Nanobody variants against a translation elongation factor-like protein

The nanobody covers a mostly β-stranded surface of its target, a translation elongation factor-like protein, together with the N-terminal tail and a short loop. Hydrophobic side chains lie next to charged ones across this patch.

Target sequence, which may be one domain of the protein: MPQLEKVGEVTHYYTRIGVAVVRVTAPLRVGDRIAIKGHTTSFEQTVESMQIEHEAIEEAKPGDLIGLKVVDRVREGDIVYKVVE

Starting nanobody: QVQLQESGGGLVQAGDSLRLSCAASGRTVSSLFMGWFRQAPGKEREFVAASEYDTGSTDSVKGRFTISRNNAKNTVYLQMNSLKPEDTAVYYCVANQFRLNPDQLPADVFDYWGQGTQVTVSS

The two are predicted to dock like this:
């Protein structure tokens, strides 16, 4: 049974471009599998794209404020989890 | 998908015991992270217990409530002893396909919820 580990929280969502602003609380990399969950939100995806200040990054660290490309709508306060075996 | 059906709620007196049951279908309880939440009138949903965390209960229920399961019946139980009026709430069986860390578990992480069963404890 795979485990969820909290890696961030959604602070804003740009509807037109499908990008969540995420405050990162644990390491997160392009290629990681994640689940995003909140009152009206529950879906999984692979991390395809992350950015800081319009520059693509491969790894986000605790304390980073990132733009995360998401495949579905998210809301402020939704939690980002990394799926770990 | 997973469906959860609770039973065993009702009206009891302070000091009584009550066992809630949660029958699961769609997946085996051994493949799920199972637990219980409750919601008292005017309060937020509160974590009660989870099957992998025998000590995951809140301070208010510590030592009085025990989670168990019967894999053959695909059922999870909440044994509630020494019931108090403040235990009055709707009790929800919950499930998720992911293992979670043992601290206070947020309600939103659980994908599957039963309908709830009312437990009322009179003084």
């Amino acid at each position: 049974m795979p485990q969820l580990e909290k890696v961030g929280e959604v602070t804003h969502y740009y509807t037109r471009i499908g990008v969540a602003v995420v405050r990162v609380t644990a390491p997160l990399r392009v290629g990681d599998r994640i689940a995003i969950k909140g009152h009206t939100t529950s879906f999984e995806q692979t991390v395809e794209s992350m950015q800081i200040e319009h520059e693509a990054i491969e790894e986000a660290k605790p304390g980073d404020l990132i733009g995360l490309k998401v495949v579905d709508r998210v809301r402020e306060g939704d939690i980002v989890y990394k799926v770990v075996e | 998908q997973v469906q959860l059906q609770e039973s065993g709620g009702g009206l009891v007196q302070a000091g009584d015991s009550l066992r809630l049951s949660c029958a699961a279908s769609g997946r085996t309880v051994s493949s799920l992270f199972m637990g219980w939440f409750r919601q008292a009138p005017g309060k937020e949903r509160e974590f009660v217990a989870a099957s992998e965390y025998d000590t995951g209960s809140t301070d208010s229920v510590k030592g009085r409530f025990t989670i168990s399961r019967n894999n053959a019946k695909n059922t999870v139980y909440l044994q509630m002893n020494s019931l108090k009026p403040e235990d009055t709430a709707v009790y929800y069986c919950v499930a998720n396909q992911f293992r979670l860390n043992p601290d206070q578990l947020p309600a939103d992480v659980f994908d599957y919820w039963g309908q709830g069963t009312q437990v009322t404890v009179s003084s």

Residues are numbered sequentially along each chain, without an antibody numbering scheme. All structures here are predicted, and every effect on binding is a computed judgment of the interface, not a measurement.

The starting design reaches the target mainly through CDR3. Binder residues Q97 to N101 engage the target's N-terminal segment and E44, while binder D108, V109 and D111 meet the region around target K37, H39 and Y81. Each variant is made from the best design so far and compared with it.

Variant 1. Q97→F and D111→Y, both in CDR3, are predicted to be strongly deleterious. In the starting design, Q97 hydrogen-bonds to target E44, and D111 forms a salt bridge with target K37 and a hydrogen bond with S42. With the two aromatic rings in their place, the nanobody has no reliable modelled position. Losing polar partners for two charged target residues is a plausible cause, though the edits cannot be separated.

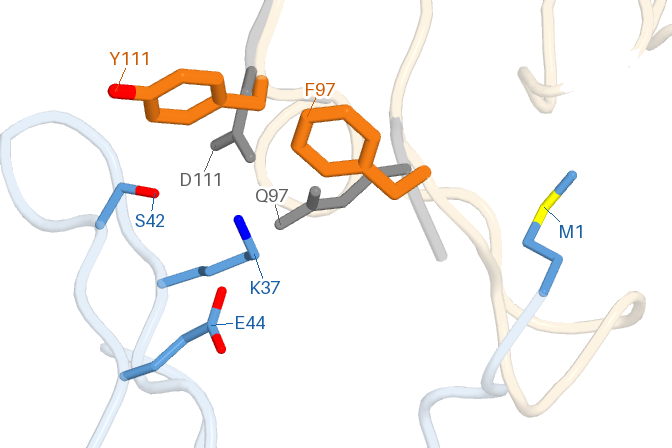
Binder edits Q97→F and D111→Y are laid onto the earlier pose near target M1, K37, S42 and E44, with old side chains gray, new ones orange and target residues blue. The close-ups each come from a single predicted structure, whose polar contacts are dashed; only those that persist from model to model count as bonds in the text.

Variant 2. With L32→R and F33→Q in CDR1, the design underperforms badly in silico. Both original residues only graze target M1, yet their polar replacements leave the complex without a dependable arrangement. Such light contacts do not explain the loss; these hydrophobic side chains may help support the nanobody's own loops.

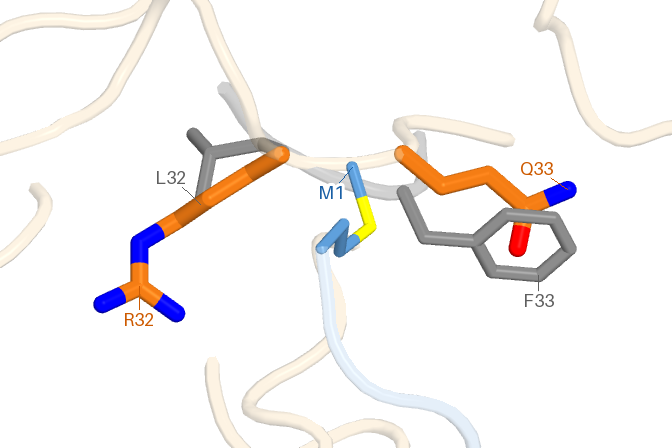
Binder L32→R and F33→Q are overlaid on the earlier pose beside target M1.

Variant 3. Pairing L32→R in CDR1 with D111→R in CDR3 gives a design that is far inferior by the score. L32 has little contact to lose, but the second edit reverses the charge that pairs with target K37. Repulsion is a reasonable guess, although the binding geometry is uncertain and L32→R is also part of the unfavorable variant 2.

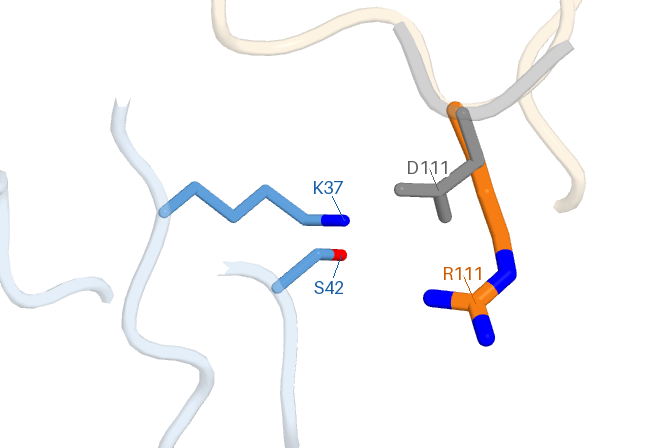
Binder D111→R is placed on the earlier pose with target K37 and S42.

Variant 4. V109→L, alone in CDR3, makes the modelled interaction weaker. Valine rests against target K37 and Y81, whereas the leucine version cannot be placed with confidence. Leucine is also hydrophobic but is longer and branches farther from the backbone, which suggests that shape matters at this spot.

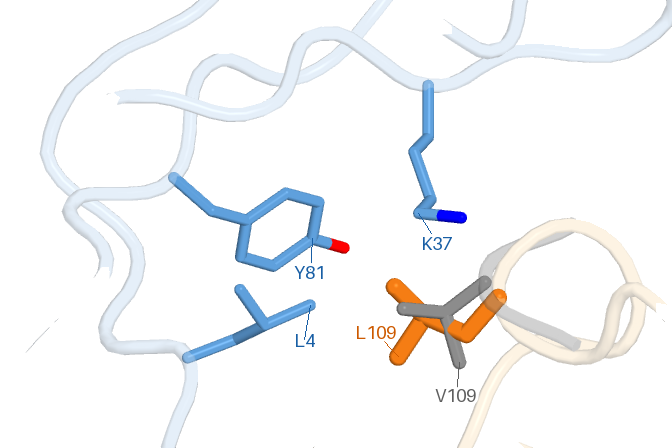
Binder V109→L is shown with target L4, K37 and Y81.

Variant 5. The CDR3 edits F98→L and R99→I are expected to give a much weaker binder. F98 sits among target P2, L4, E44 and V83. R99 lies along target M1 and Q3, hydrogen-bonds to the M1 backbone, and pairs its own backbone with those of P2 and L4. No trustworthy complex emerges after the edits. Two shorter aliphatic side chains may cover this surface poorly, but their separate effects are unknown.

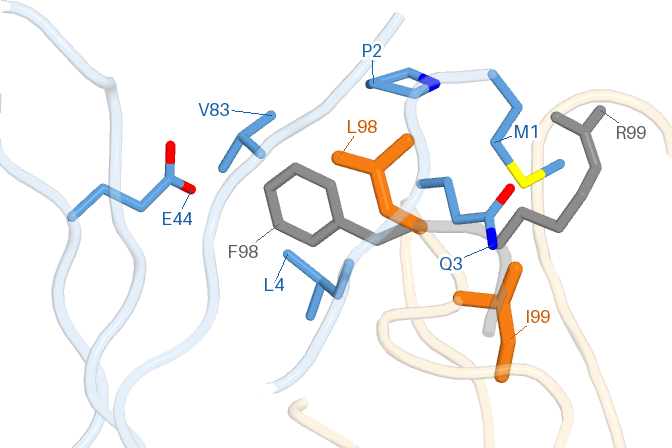
Binder F98→L and R99→I are superimposed on the earlier pose among target M1 to L4, E44 and V83.

Variant 6. R99→K in CDR3 is predicted to be neutral. Lysine gives up the hydrogen bond to the target M1 backbone but keeps the contacts with M1 and Q3 and the backbone pairing with P2 and L4. That lost bond therefore seems dispensable when a long, positive side chain remains. The edit is not adopted here.

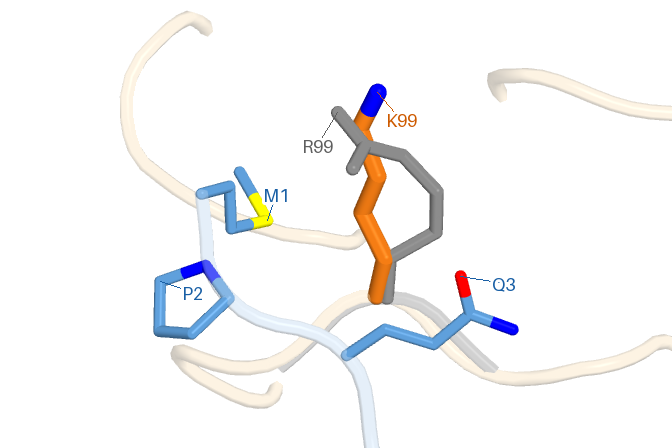
Binder R99→K appears beside target M1, P2 and Q3.

Variant 7. Q97→W and V109→M in CDR3 underperform by a wide margin in silico. They replace the hydrogen-bond partner of target E44 and the compact residue against target K37 and Y81, and the prediction no longer settles on a binding mode. Both new side chains are larger, so crowding is possible at either site.

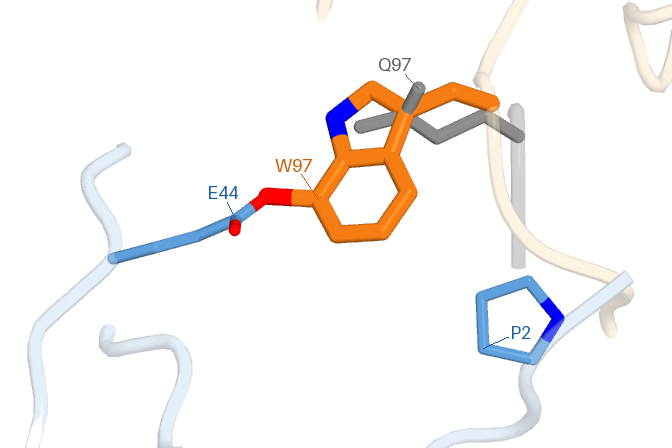
Binder Q97→W is drawn with target P2 and E44.

Variant 8. After S31→F and L32→Y in CDR1, the modelled interaction gets much weaker. The original residues merely brush target M1, and the aromatic version has no well-defined placement. The contacts offer no clear explanation, but as in variant 2, a loop that hardly touches the target proves sensitive to editing.

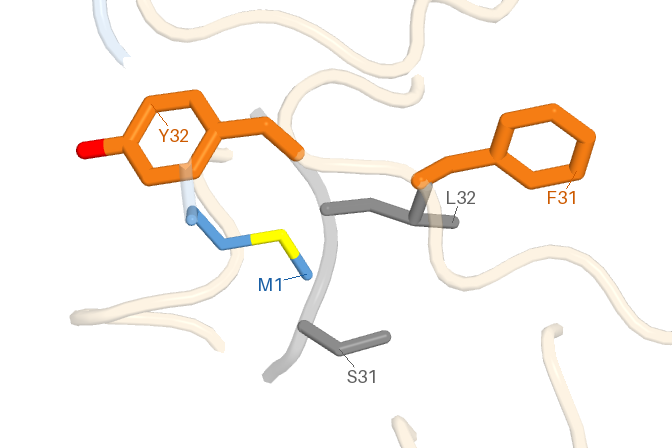
Binder S31→F and L32→Y are shown near target M1.

Variant 9. D108→Q in CDR3 comes out about level by the score. Aspartate lies against target G38 and H39 and hydrogen-bonds to both the backbone and side chain of H39. Glutamine retains only the G38 contact, so the bonds to this target loop appear to add little net benefit. The starting sequence remains the best design so far.

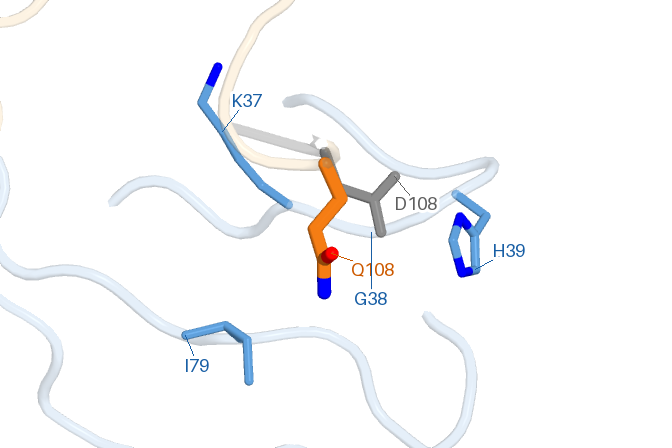
Binder D108→Q is seen with target K37, G38, H39 and I79.

Variant 10. F98→Y and Q104→D, both in CDR3, are predicted to be beneficial. Tyrosine preserves the ring's contacts with target P2, L4, E44 and V83 and adds a hydrogen bond to E44. Binder position 104 goes from no consistent contact to a faint one with target K6. Meanwhile, binder Q97 loses its bond to E44, and binder V109 no longer rests on target K37. A ring with a hydroxyl plausibly suits a hydrophobic patch bordered by a carboxylate, and aspartate may benefit from the nearby lysine, but neither edit is tested alone. Both are carried forward.

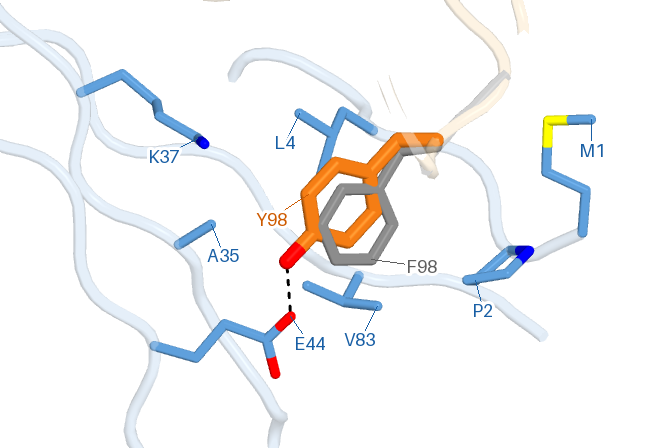
Binder F98→Y is shown among target residues including P2, L4, E44 and V83.

Variant 11. With R99→K and P106→R in CDR3, the variant outperforms the best design so far in silico. K99 keeps the contacts that arginine makes with target M1 to L4. P106 only skims target Y81, whereas the longer R106 hydrogen-bonds to it. Binder D104 also settles against Y81, and binder D108 loses its packing against target H39. Since R99→K is neutral in variant 6, the new contacts around Y81 are the likelier source of the gain, though that comparison uses a different background. Both edits are kept.

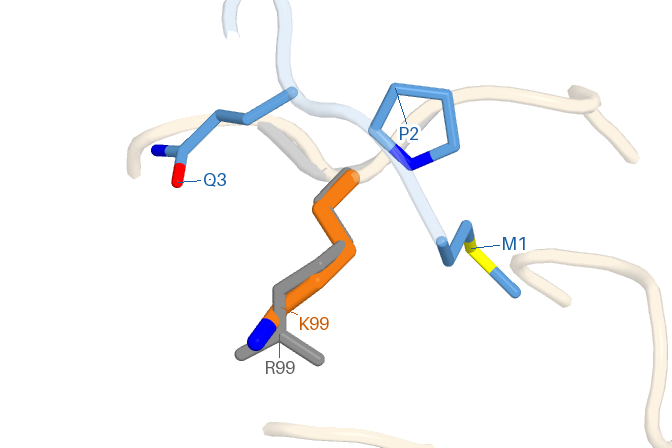
Binder R99→K is drawn alongside target M1, P2 and Q3.

Variant 12. F33→W in CDR1 and D111→K in CDR3 leave the design far inferior by the score. Tryptophan turns a marginal contact with target M1 into real packing. Lysine, however, loses the salt bridge to target K37 and finds no stable partner. The likely reading is that extra contact at the target's tail cannot make up for a positive charge in place of K37's acidic partner, although W33 could carry a cost of its own.

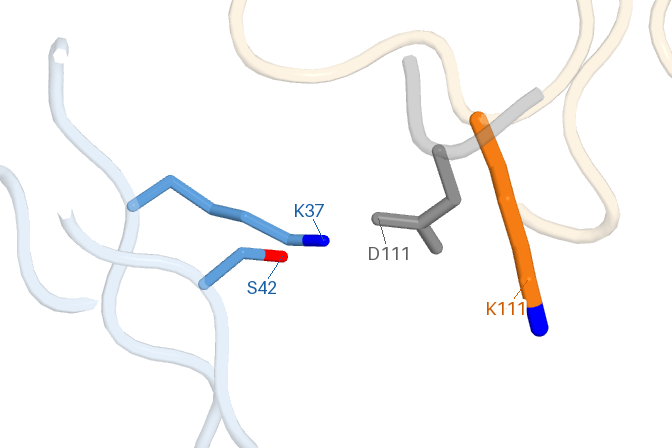
Binder D111→K appears with target K37 and S42.

Variant 13. Y98→P, a single CDR3 edit, is predicted to be highly deleterious. Tyrosine covers target P2, L4 and V83 and bonds to E44; with proline, no convincing complex is found. Proline removes both the aromatic ring and the hydroxyl. It also restricts the backbone just before binder K99, which may disturb the backbone pairing with the target.

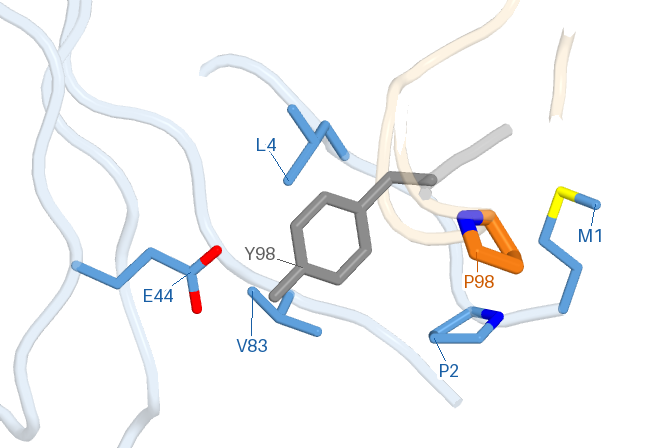
Binder Y98→P is laid onto the earlier pose with target M1, P2, L4, E44 and V83.

Variant 14. D108→G and V109→G in CDR3 weaken the modelled interaction sharply. Beforehand, D108 contacts target G38 and the H39 backbone, and V109 leans on target Y81. Afterward, the nanobody's position is unresolved. Adjacent glycines remove side-chain packing and probably loosen the loop, a more drastic change than the glutamine tolerated at 108.

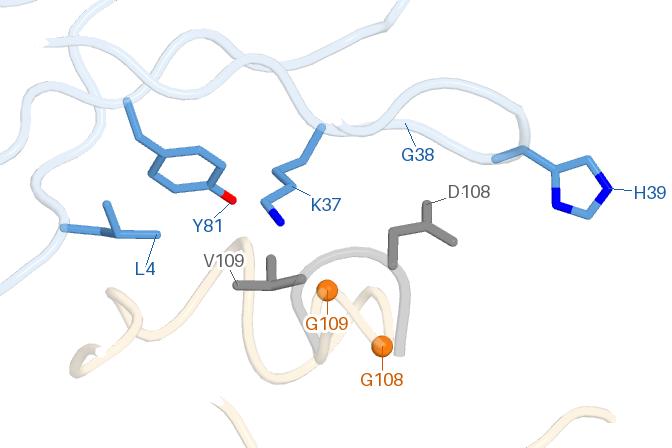
Binder D108→G and V109→G are overlaid on the earlier pose near target L4, K37, G38, H39 and Y81.

Variant 15. A design with L100→I and D104→W in CDR3 is expected to be a far weaker binder. Isoleucine keeps leucine's contact with target L4 and adds Y81, while tryptophan trades aspartate's contact with Y81 for target E5 and K6. Binder N101 loses its hydrogen bond to target Q3. The new side chains may shift the loop unfavorably, though the contacts do not fully explain so large a drop. Touching more target residues need not improve a design.

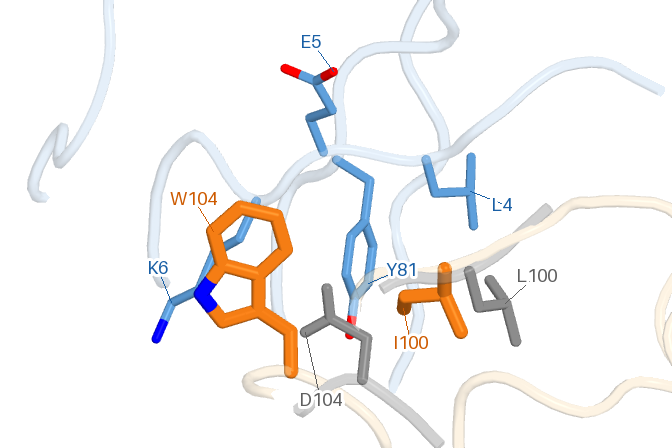
Binder L100→I and D104→W are shown with target L4, E5, K6 and Y81.

Variant 16. The CDR3 pair V109→F and D111→S underperforms severely in silico. Valine's contact with target Y81 and aspartate's salt bridge with target K37 give way to a complex too uncertain to interpret. Phenylalanine may fit poorly where valine sits, and serine cannot supply a negative charge; either or both could account for the result.

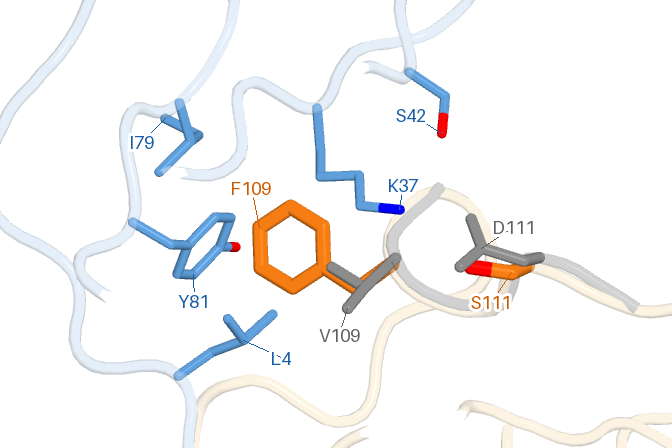
Binder V109→F and D111→S are set on the earlier pose beside target L4, K37, S42, I79 and Y81.

Variant 17. N96→V, near the start of CDR3, is superior by the score. Asparagine makes only glancing contact with target L4, and valine is similarly marginal against target M1 and K37. The clearer change is elsewhere, as the backbone of binder V109 gains a hydrogen bond to K37. This suggests an indirect effect, with the β-branched valine helping to hold CDR3 in a suitable shape. The edit joins the best design so far.

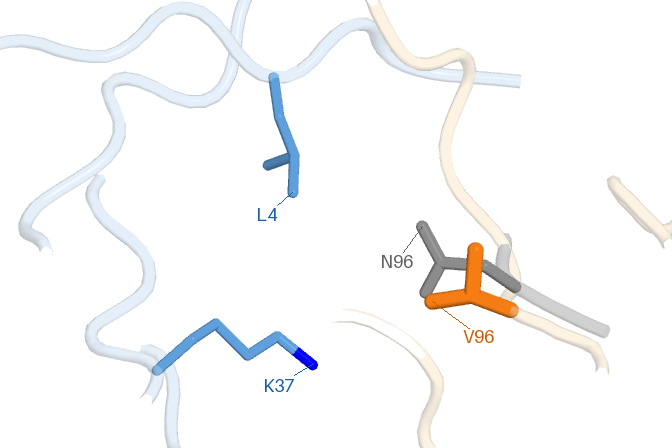
Binder N96→V is drawn with target L4 and K37.

Variant 18. Y98→V and V109→E in CDR3 are predicted to be very deleterious. Y98 spans the target patch from P2 and L4 to E44 and V83, and V109 contacts target Y81 and bonds through its backbone to K37. The edited nanobody has no credible placement. Valine is probably too small to replace the ring, and glutamate may suit a nonpolar packing role poorly even with a lysine nearby. Neither edit is retained.

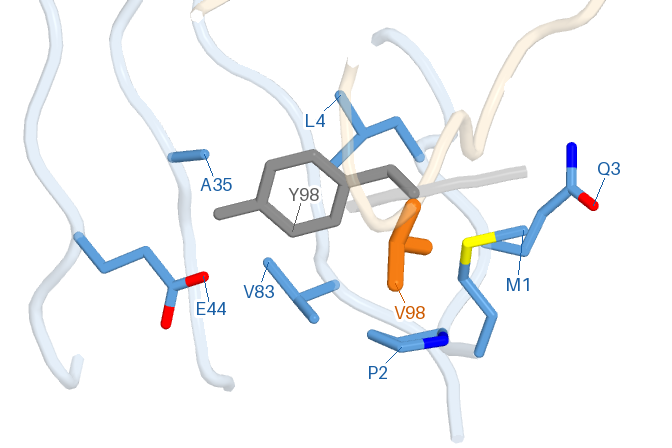
Binder Y98→V is superimposed on the earlier pose among target residues including P2, L4, E44 and V83.

The best design overall is variant 17, which carries N96→V, F98→Y, R99→K, Q104→D and P106→R, all in CDR3. It is far superior to the start by the score, and its interface is predicted with confidence.

Final nanobody: QVQLQESGGGLVQAGDSLRLSCAASGRTVSSLFMGWFRQAPGKEREFVAASEYDTGSTDSVKGRFTISRNNAKNTVYLQMNSLKPEDTAVYYCVAVQYKLNPDDLRADVFDYWGQGTQVTVSS

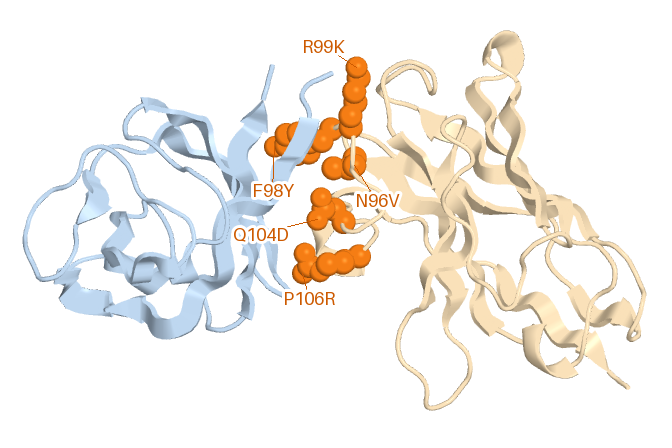
The whole final complex shows the target in pale blue and the binder in pale orange, with side chains that differ from the start as orange spheres.

Against this target, the predictions favor a CDR3 that pairs with the N-terminal segment and also engages K37 and Y81. At binder position 98 they favor an aromatic ring over target P2, L4 and V83, with tyrosine also able to bond to E44. Binder position 99 accepts lysine or arginine, its backbone pairing with target P2 and L4. Binder L100 on target L4 and binder N101 on target Q3 complete this stretch.

Farther along the binder, the preferred residues are a compact valine at 109, against target Y81, and an aspartate at 111, which pairs with target K37 and bonds to S42. Every replacement of D111 fares poorly, though always alongside another edit. Binder D104 and R106 add contacts with Y81, each having arrived in a favorable pair. Valine at 96 helps with little direct contact, and position 108 tolerates glutamine as well as aspartate.

The predictions argue most directly against proline at 98 and leucine at 109. Paired edits also caution against other nonaromatic residues at 98, aromatics at 97, losing the acid at 111, glycines at 108 and 109, larger or charged residues at 109, and isoleucine at 100 with tryptophan at 104. They favor leaving binder S31, L32 and F33 as they are, however lightly these touch the target.